# Tuning a nanobody against a tetratricopeptide repeat protein

The target is a tetratricopeptide repeat protein from Oscillatoriophycideae: MAACNNAETLAPNDLNIKDSRGLVRALTGDNKGAIEDFQAFIQGTNNREAEERRQSWINDLENNQNPFTSEELDKLKKESESN

The starting nanobody, numbered sequentially along its chain: QVKLEESGGGLVQAGGSLRLSCAASGRTSSIDSMGWFRQTPGKERELVAAIDWSTGDAHYADSVKGRFTISRDNAKSTVYLQMNSLKPEDTAVYYCAALLGGRLEFYWGPGTQVTVSS

Computed backbone of the complex, before any changes:
Amino acid sequence: MAACNNAETLAPNDLNIKDSRGLVRALTGDNKGAIEDFQAFIQGTNNREAEERRQSWINDLENNQNPFTSEELDKLKKESESN
Amino acid sequence: QVKLEESGGGLVQAGGSLRLSCAASGRTSSIDSMGWFRQTPGKERELVAAIDWSTGDAHYADSVKGRFTISRDNAKSTVYLQMNSLKPEDTAVYYCAALLGGRLEFYWGPGTQVTVSS
Repeated sequence: MAACNNAETLAPNDLNIKDSRGLVRALTGDNKGAIEDFQAFIQGTNNREAEERRQSWINDLENNQNPFTSEELDKLKKESESN
Repeated sequence: QVKLEESGGGLVQAGGSLRLSCAASGRTSSIDSMGWFRQTPGKERELVAAIDWSTGDAHYADSVKGRFTISRDNAKSTVYLQMNSLKPEDTAVYYCAALLGGRLEFYWGPGTQVTVSS
């Protein structure tokens, strides 16, 4: 086997890692990977609003549309500042 | 919170090079990835490059592949963008961005102007 390169997938916080990776995948053009990550997040969350938001992102990606417009990214920034 | 400060922008002739730096401060232990966006007036911000903070895996927009290189220094919580073979089309405000894991926290810096003259 080549290099052992998956050490960072060890945390019990797989859902949070999926969410972050999904965003990066969508931004870099890996729509299929992004959809998979956001679907995994949805399966593990009990937050209906967060679930609906990721579903909206998935729907856009399935239609080859970018859900991460400047407006959506600014909303994420504002939410981060409120935490 | 995370605070981001970009530096290294400026005026350069086409074909030239610039190196951007972005230092993160605050709760930097949770950084999942960092990257660079750019924006011209009246247009959407576009991703230029992103780097996975733990693995160093880099991703680039097609328009900059082969010309730009993203790198990081984890000890300094700093990301760099080496921009070579610059074109007038690269003129934009470049924004450093950080994504923190755990809560999908997303932060921008104030931006640094890059102007490429022909």

Every structure and binding outcome described here is a computational prediction, and none has been measured.

## 1. A58T and E105P

The starting nanobody is the first template, the design to beat. Its A58 in CDR2 has no steady target contact, while E105 in CDR3 rests against target S80. What do A58T and E105P do together?

Result: Predicted affinity is lower, and the mutant has no reliable binding pose. Proline may restrict the CDR3 backbone unfavorably, but the two swaps cannot be separated.

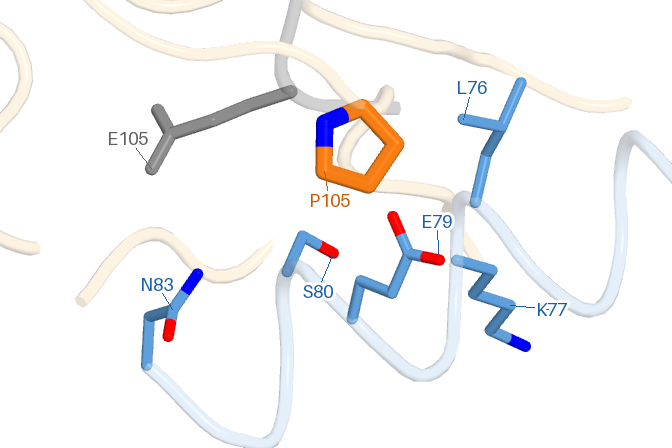
E105P near target L76, K77 and S80, with the old side chain gray, the new one orange and target residues blue. Each close-up shows one of several predicted models, with close polar atoms joined by dashes; the discussion ignores those that don't recur across predictions.

## 2. D57E

Binder D57 in CDR2 makes no lasting contact with the target. Does lengthening this acid with D57E matter?

Result: The swap is predicted to be neutral, and the template stays. E57 finds no partner either, although binder D32 gains a hydrogen bond to target S20.

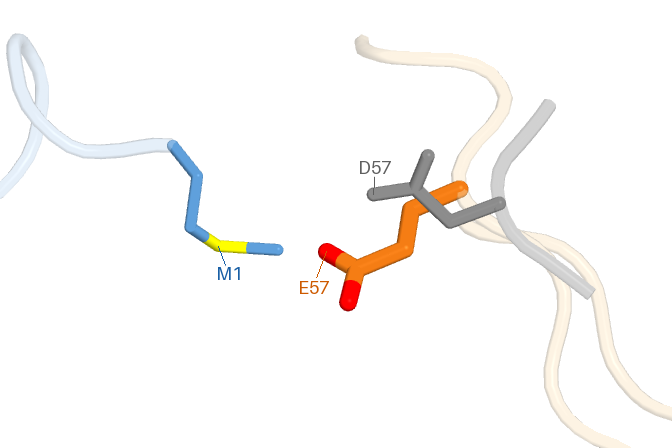
D57E, shown with target M1.

## 3. G102Y

In CDR3, the backbone of G102 hydrogen-bonds to target N16. What happens when G102Y adds an aromatic ring?

Result: Predicted affinity is about the same, so glycine stays. Y102 only grazes target N16, which suggests that the hydrogen bond is dispensable.

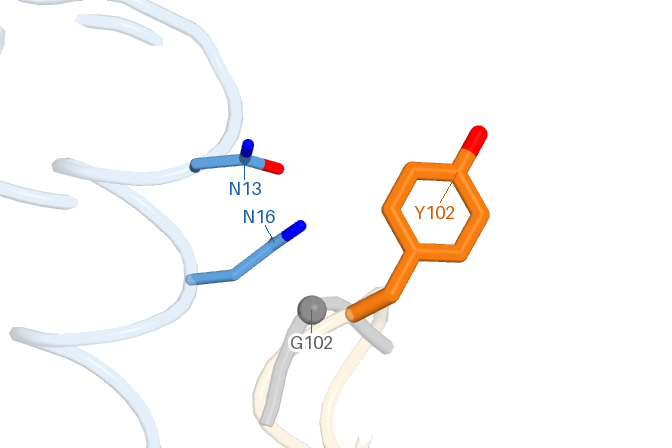
G102Y beside target N13 and N16.

## 4. H59F and L99G

H59 in CDR2 lies against target T28, and L99 in CDR3 against target S20 and L23. How does a mutant with H59F and L99G fare?

Result: This is a predicted loss, with no convincing pose. Removing the leucine side chain plausibly costs nonpolar packing, though H59F may also contribute.

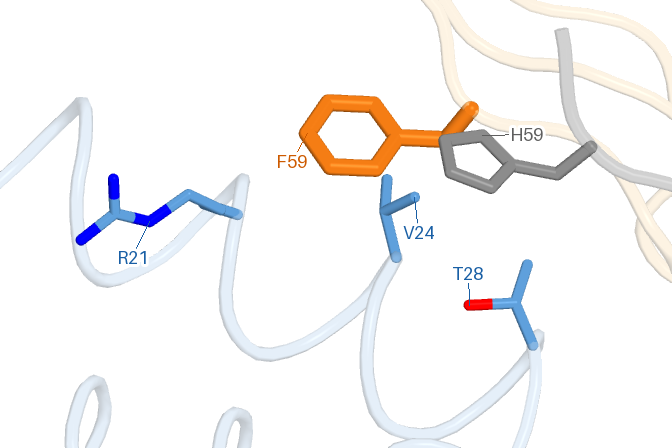
H59F with target R21, V24 and T28.

## 5. S54G

Binder S54 in CDR2 has no consistent target partner. Does removing its side chain with S54G change anything?

Result: The predicted effect is neutral, and the swap is not kept. Binder L104 picks up target L76, while binder G102 loses its hydrogen bond to target N16.

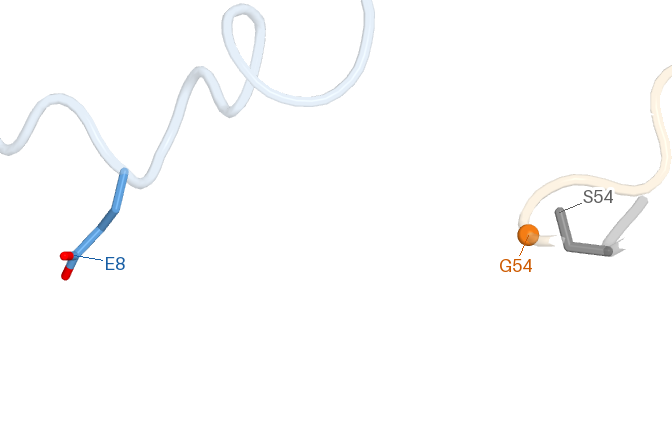
S54G, shown with target E8.

## 6. S33R and Y107E

S33 in CDR1 brushes target V24, and Y107 in CDR3 leans on target S80. What comes of introducing charges with S33R and Y107E?

Result: The pair is predicted to be deleterious, and the binder cannot be placed with confidence. Arginine may crowd the interface, or glutamate may be a poor substitute for the aromatic ring.

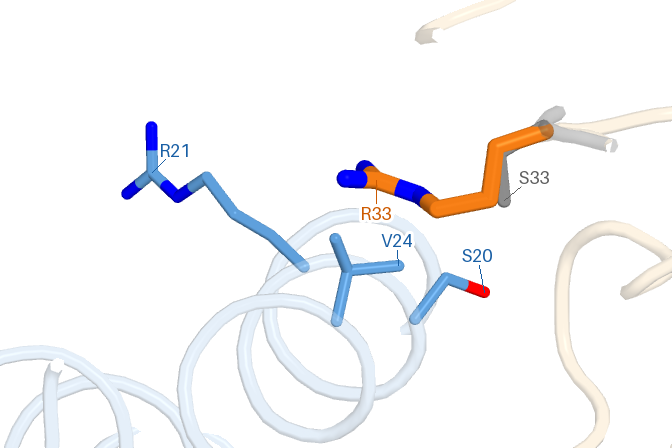
S33R laid onto the template's pose, near target S20, R21 and V24.

## 7. D52E

D52 in CDR2 makes no steady contact with the target. What does the extra methylene group of D52E do?

Result: Predicted affinity is higher, and this mutant becomes the template. E52 now lies against target R21, probably because the longer side chain can reach it. The opposite charges suit each other, though the modelled contact is packing rather than a salt bridge.

Elsewhere, binder D32 meets target N16 and binder A50 meets target V24. The backbone hydrogen bond of binder G102 moves from target N16 to D19, and binder W108 leaves target L73.

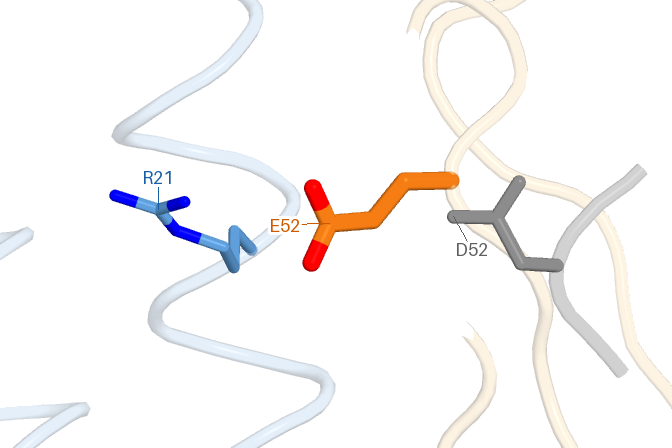
D52E beside target R21.

## 8. S33R

In the new template, binder S33 lightly touches target S20 and V24. How does S33R fare alone?

Result: The predicted loss is large, and no dependable pose emerges. This time arginine alone is responsible, probably because it is too bulky to sit so near the target helix. Its charge may also be unwelcome beside target R21.

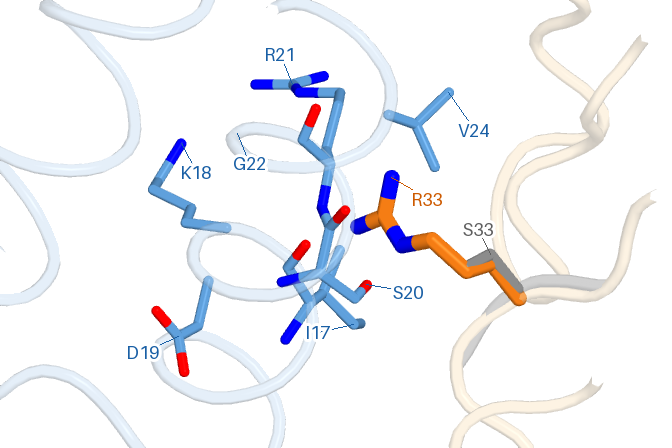
S33R laid onto the template's pose, with target S20, R21 and V24 among the residues drawn.

## 9. A50I and L104R

A50 in CDR2 contacts target V24, while L104 in CDR3 nestles among target D19, L23, R54 and W57. What follows from A50I with L104R?

Result: The predicted effect is strongly negative, leaving no reliable pose. A charged arginine probably suits the nonpolar target L23 and W57 poorly, and isoleucine could crowd target V24. Either swap could be to blame.

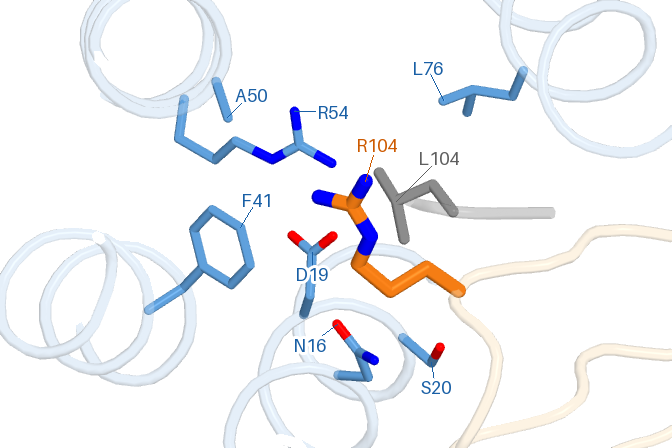
L104R with target D19, S20, R54 and L76.

## 10. G101R

G101 in CDR3 skims target N16, D19 and S20. With that aspartate nearby, what does G101R do?

Result: The modelled interface deteriorates. R101 finds no steady partner, and the binder loses the contacts of D32, E52 and G102 with target N16, R21 and D19, respectively. Framework E44 and W108 gain contacts with target T69 and L73, so the binder seems to shift to accommodate the arginine.

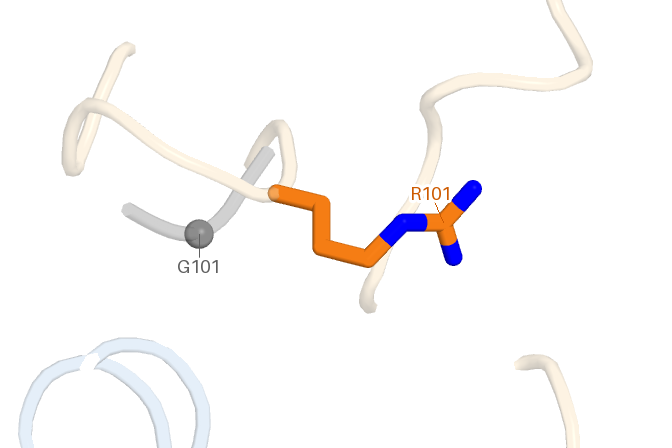
G101R, with the old binder laid onto the new pose and no target residue near enough to draw.

## 11. G101F

Binder G101 still sits at the edge of target N16, D19 and S20. Does the uncharged ring of G101F behave differently?

Result: Predicted affinity is far lower, with no trustworthy pose. Since both arginine and phenylalanine fare badly, this position probably lacks room or needs the flexible backbone of glycine.

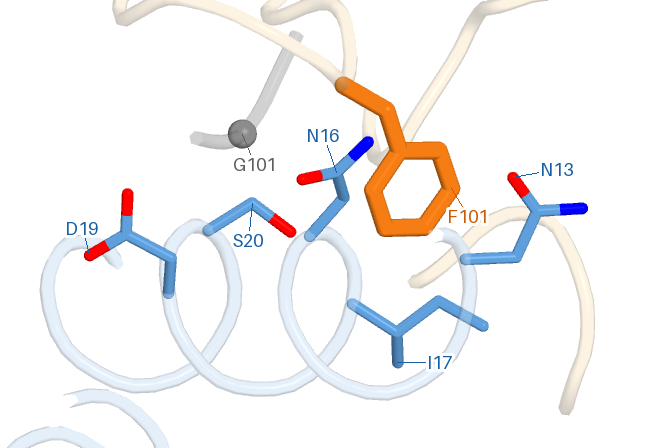
G101F laid onto the template's pose, near target N16, D19 and S20.

## 12. E105G

E105 in CDR3 now makes only a glancing contact with target S80. What happens when E105G removes its side chain?

Result: The modelled interface improves, and E105G joins D52E in the template. The G105 backbone hydrogen-bonds to target S80. Binder R103 also settles against target S80 and N83 and hydrogen-bonds to the S80 backbone.

Glycine may let the loop fit more closely to this end of the target. That apparently outweighs binder D32 leaving target N16 and binder G102 losing its hydrogen bonds to target D19 and R54.

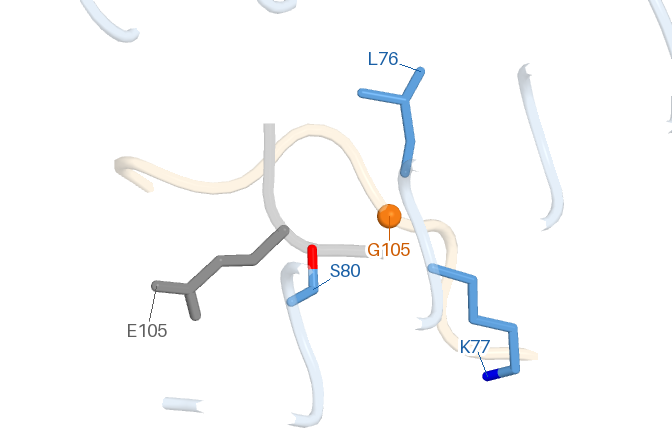
E105G with target L76, K77 and S80.

## 13. L104A

Binder L104 sits among target D19, L23, W57 and L76. What is the effect of L104A, which keeps the position nonpolar but makes it smaller?

Result: The swap brings a predicted loss. A104 merely grazes target S80, binder R103 lets go of that serine, and binder H59 leaves target T28. New CDR1 contacts with target N16, I17 and S20 do not compensate. Leucine's bulk probably anchors the loop between the target's helices.

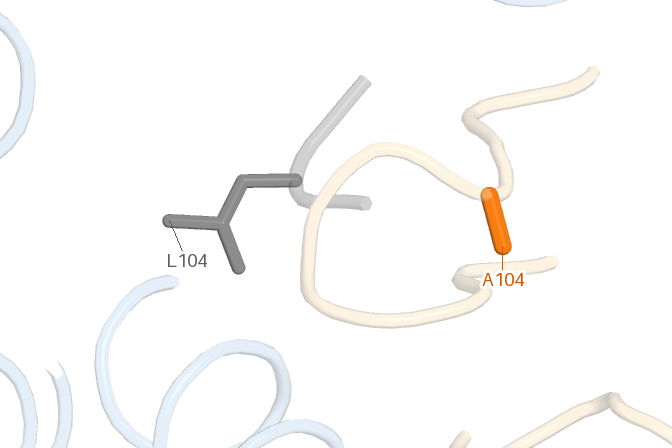
L104A, with the old binder laid onto the new pose and no target residue within drawing range.

## 14. L99A

L99 in CDR3 presses against target S20 and L23. How does the same trimming play out in L99A?

Result: It is predicted to be strongly deleterious, and no confident placement is found. Alanine is probably too short to cover this stretch of helix, which also fits the earlier mutant containing L99G.

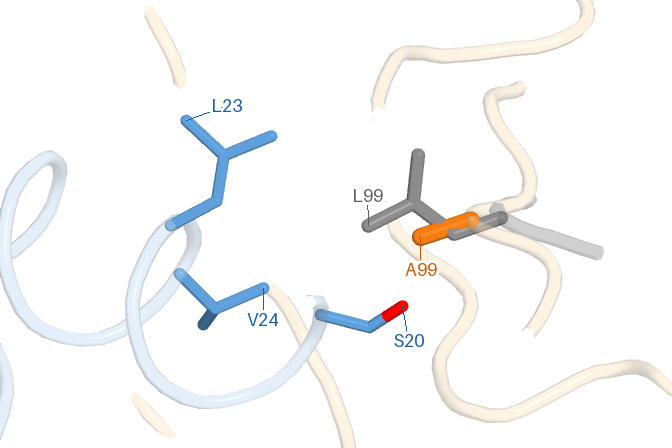
L99A with target S20, L23 and V24.

## 15. G102S

Binder G102 now only brushes target N16. What does the small polar side chain of G102S do?

Result: Predicted affinity is much lower. S102 still brushes target N16, but binder R103 loses its hold on target S80, and binder F37 replaces F106 against target L27. The contacts do not explain so large an effect. Tyrosine is neutral here in the starting design, so any need for glycine may depend on the current loop.

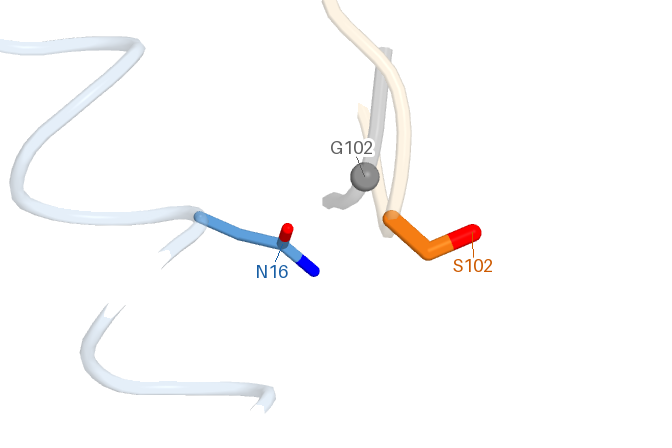
G102S beside target N16.

## 16. S33T and R103Q

S33 in CDR1 just reaches target V24. R103 in CDR3 lies against target S80 and N83 and hydrogen-bonds to the S80 backbone. What do S33T and R103Q do together?

Result: The pair is predicted to be beneficial, and both swaps enter the template. T33 lightly touches target S20 and V24, while Q103 keeps only the packing against target S80. Binder H59 moves from target T28 to R21, and binder D32 loses its packing with target S20. These contacts offer no clear reason for the gain, and neither swap can take the credit alone.

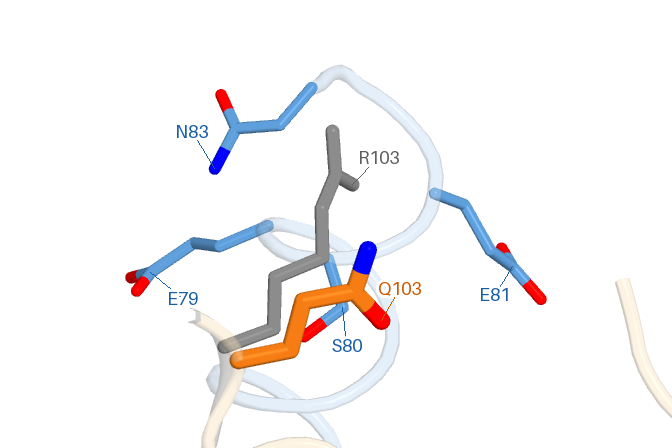
R103Q with target E79, S80, E81 and N83.

## 17. G105D

The backbone of binder G105 hydrogen-bonds to target S80. With target K77 and K78 nearby, what does the acid in G105D do?

Result: The modelled interface deteriorates sharply. D105 touches target K78, but the hydrogen bond is gone, and binder L47, H59 and Q103 lose target T28, R21 and S80, respectively. Binder R45 gains a salt bridge to target D74, and binder D32 meets target N16 and I17. As glutamate also does worse than glycine here, a side chain probably disturbs the loop's close fit.

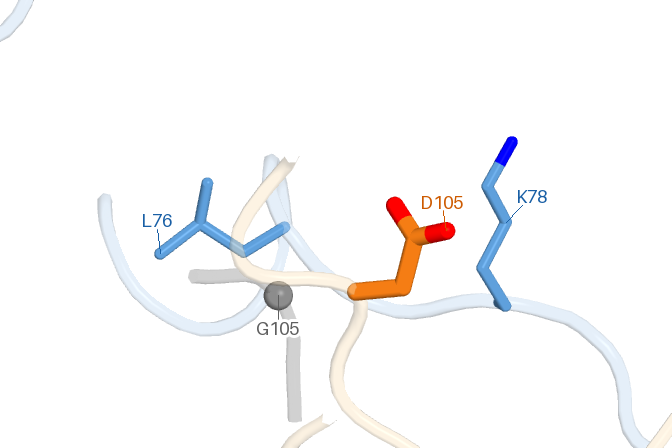
G105D near target L76 and K78, with the old binder laid onto the new pose.

## 18. D57E

D57 in CDR2 still lacks a steady target contact. Does D57E act differently in the present template?

Result: Predicted affinity is essentially unchanged, and the swap is not kept. E57 does now form salt bridges with target R21 and R25. Their benefit may be offset by the cost of stripping water from the charges and fixing flexible side chains in place.

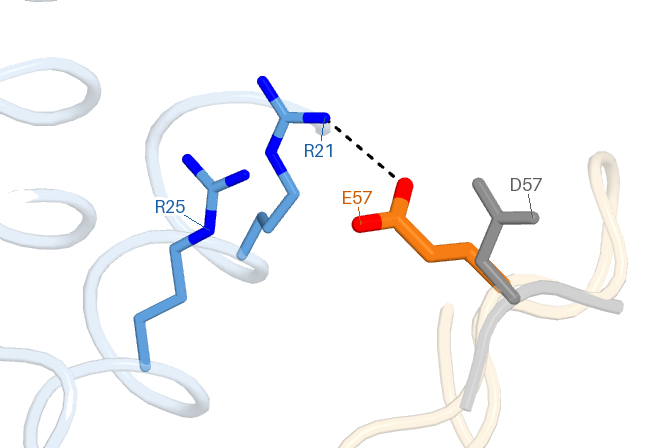
D57E with target R21 and R25.

## 19. S54R

Binder S54 in CDR2 remains without a stable partner. What does the long, charged side chain of S54R bring?

Result: The swap is predicted to be neutral, so the template stands. The new arginine only skims target I17. With glycine also neutral here, the position seems to lie outside the working interface.

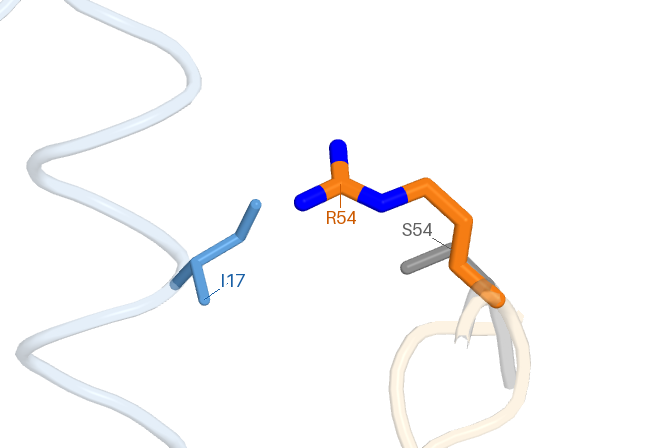
S54R beside target I17.

## What the target wants from a binder

The best design carries S33T, D52E, R103Q and E105G, a large predicted gain over the start with a confidently modelled interface: QVKLEESGGGLVQAGGSLRLSCAASGRTSSIDTMGWFRQTPGKERELVAAIEWSTGDAHYADSVKGRFTISRDNAKSTVYLQMNSLKPEDTAVYYCAALLGGQLGFYWGPGTQVTVSS

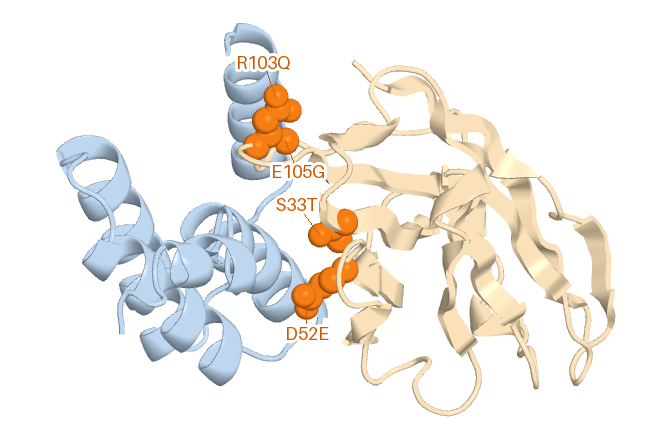
The final complex, with the target pale blue, the binder pale orange and the side chains that differ from the start as orange spheres.

The predictions favor a nonpolar core in CDR3. Binder L104 sits against target L23, W57 and L76, and binder L99 covers target S20; both do better as leucine than as alanine. Binder F106 adds aromatic packing against target L23 and L27. Glycine is favored at binder position 105, where the backbone bonds to target S80, while binder Q103 and Y107 rest on target S80 and K77.

Outside CDR3, the predictions favor glutamate over aspartate at binder position 52, where it reaches target R21. Binder L47, A50 and H59 gather around target V24, and binder D32 and E44 hydrogen-bond to target S20 and S70, though no mutant tests these residues singly. A small side chain, serine or threonine, suits binder position 33.

In the binder, the predictions argue against shortening either CDR3 leucine, adding bulk at 101, or placing arginine at 33, an acid at 105 or, in the remodelled loop, serine at 102. The swaps tried at binder positions 54 and 57 bring no predicted gain, even when they add salt bridges.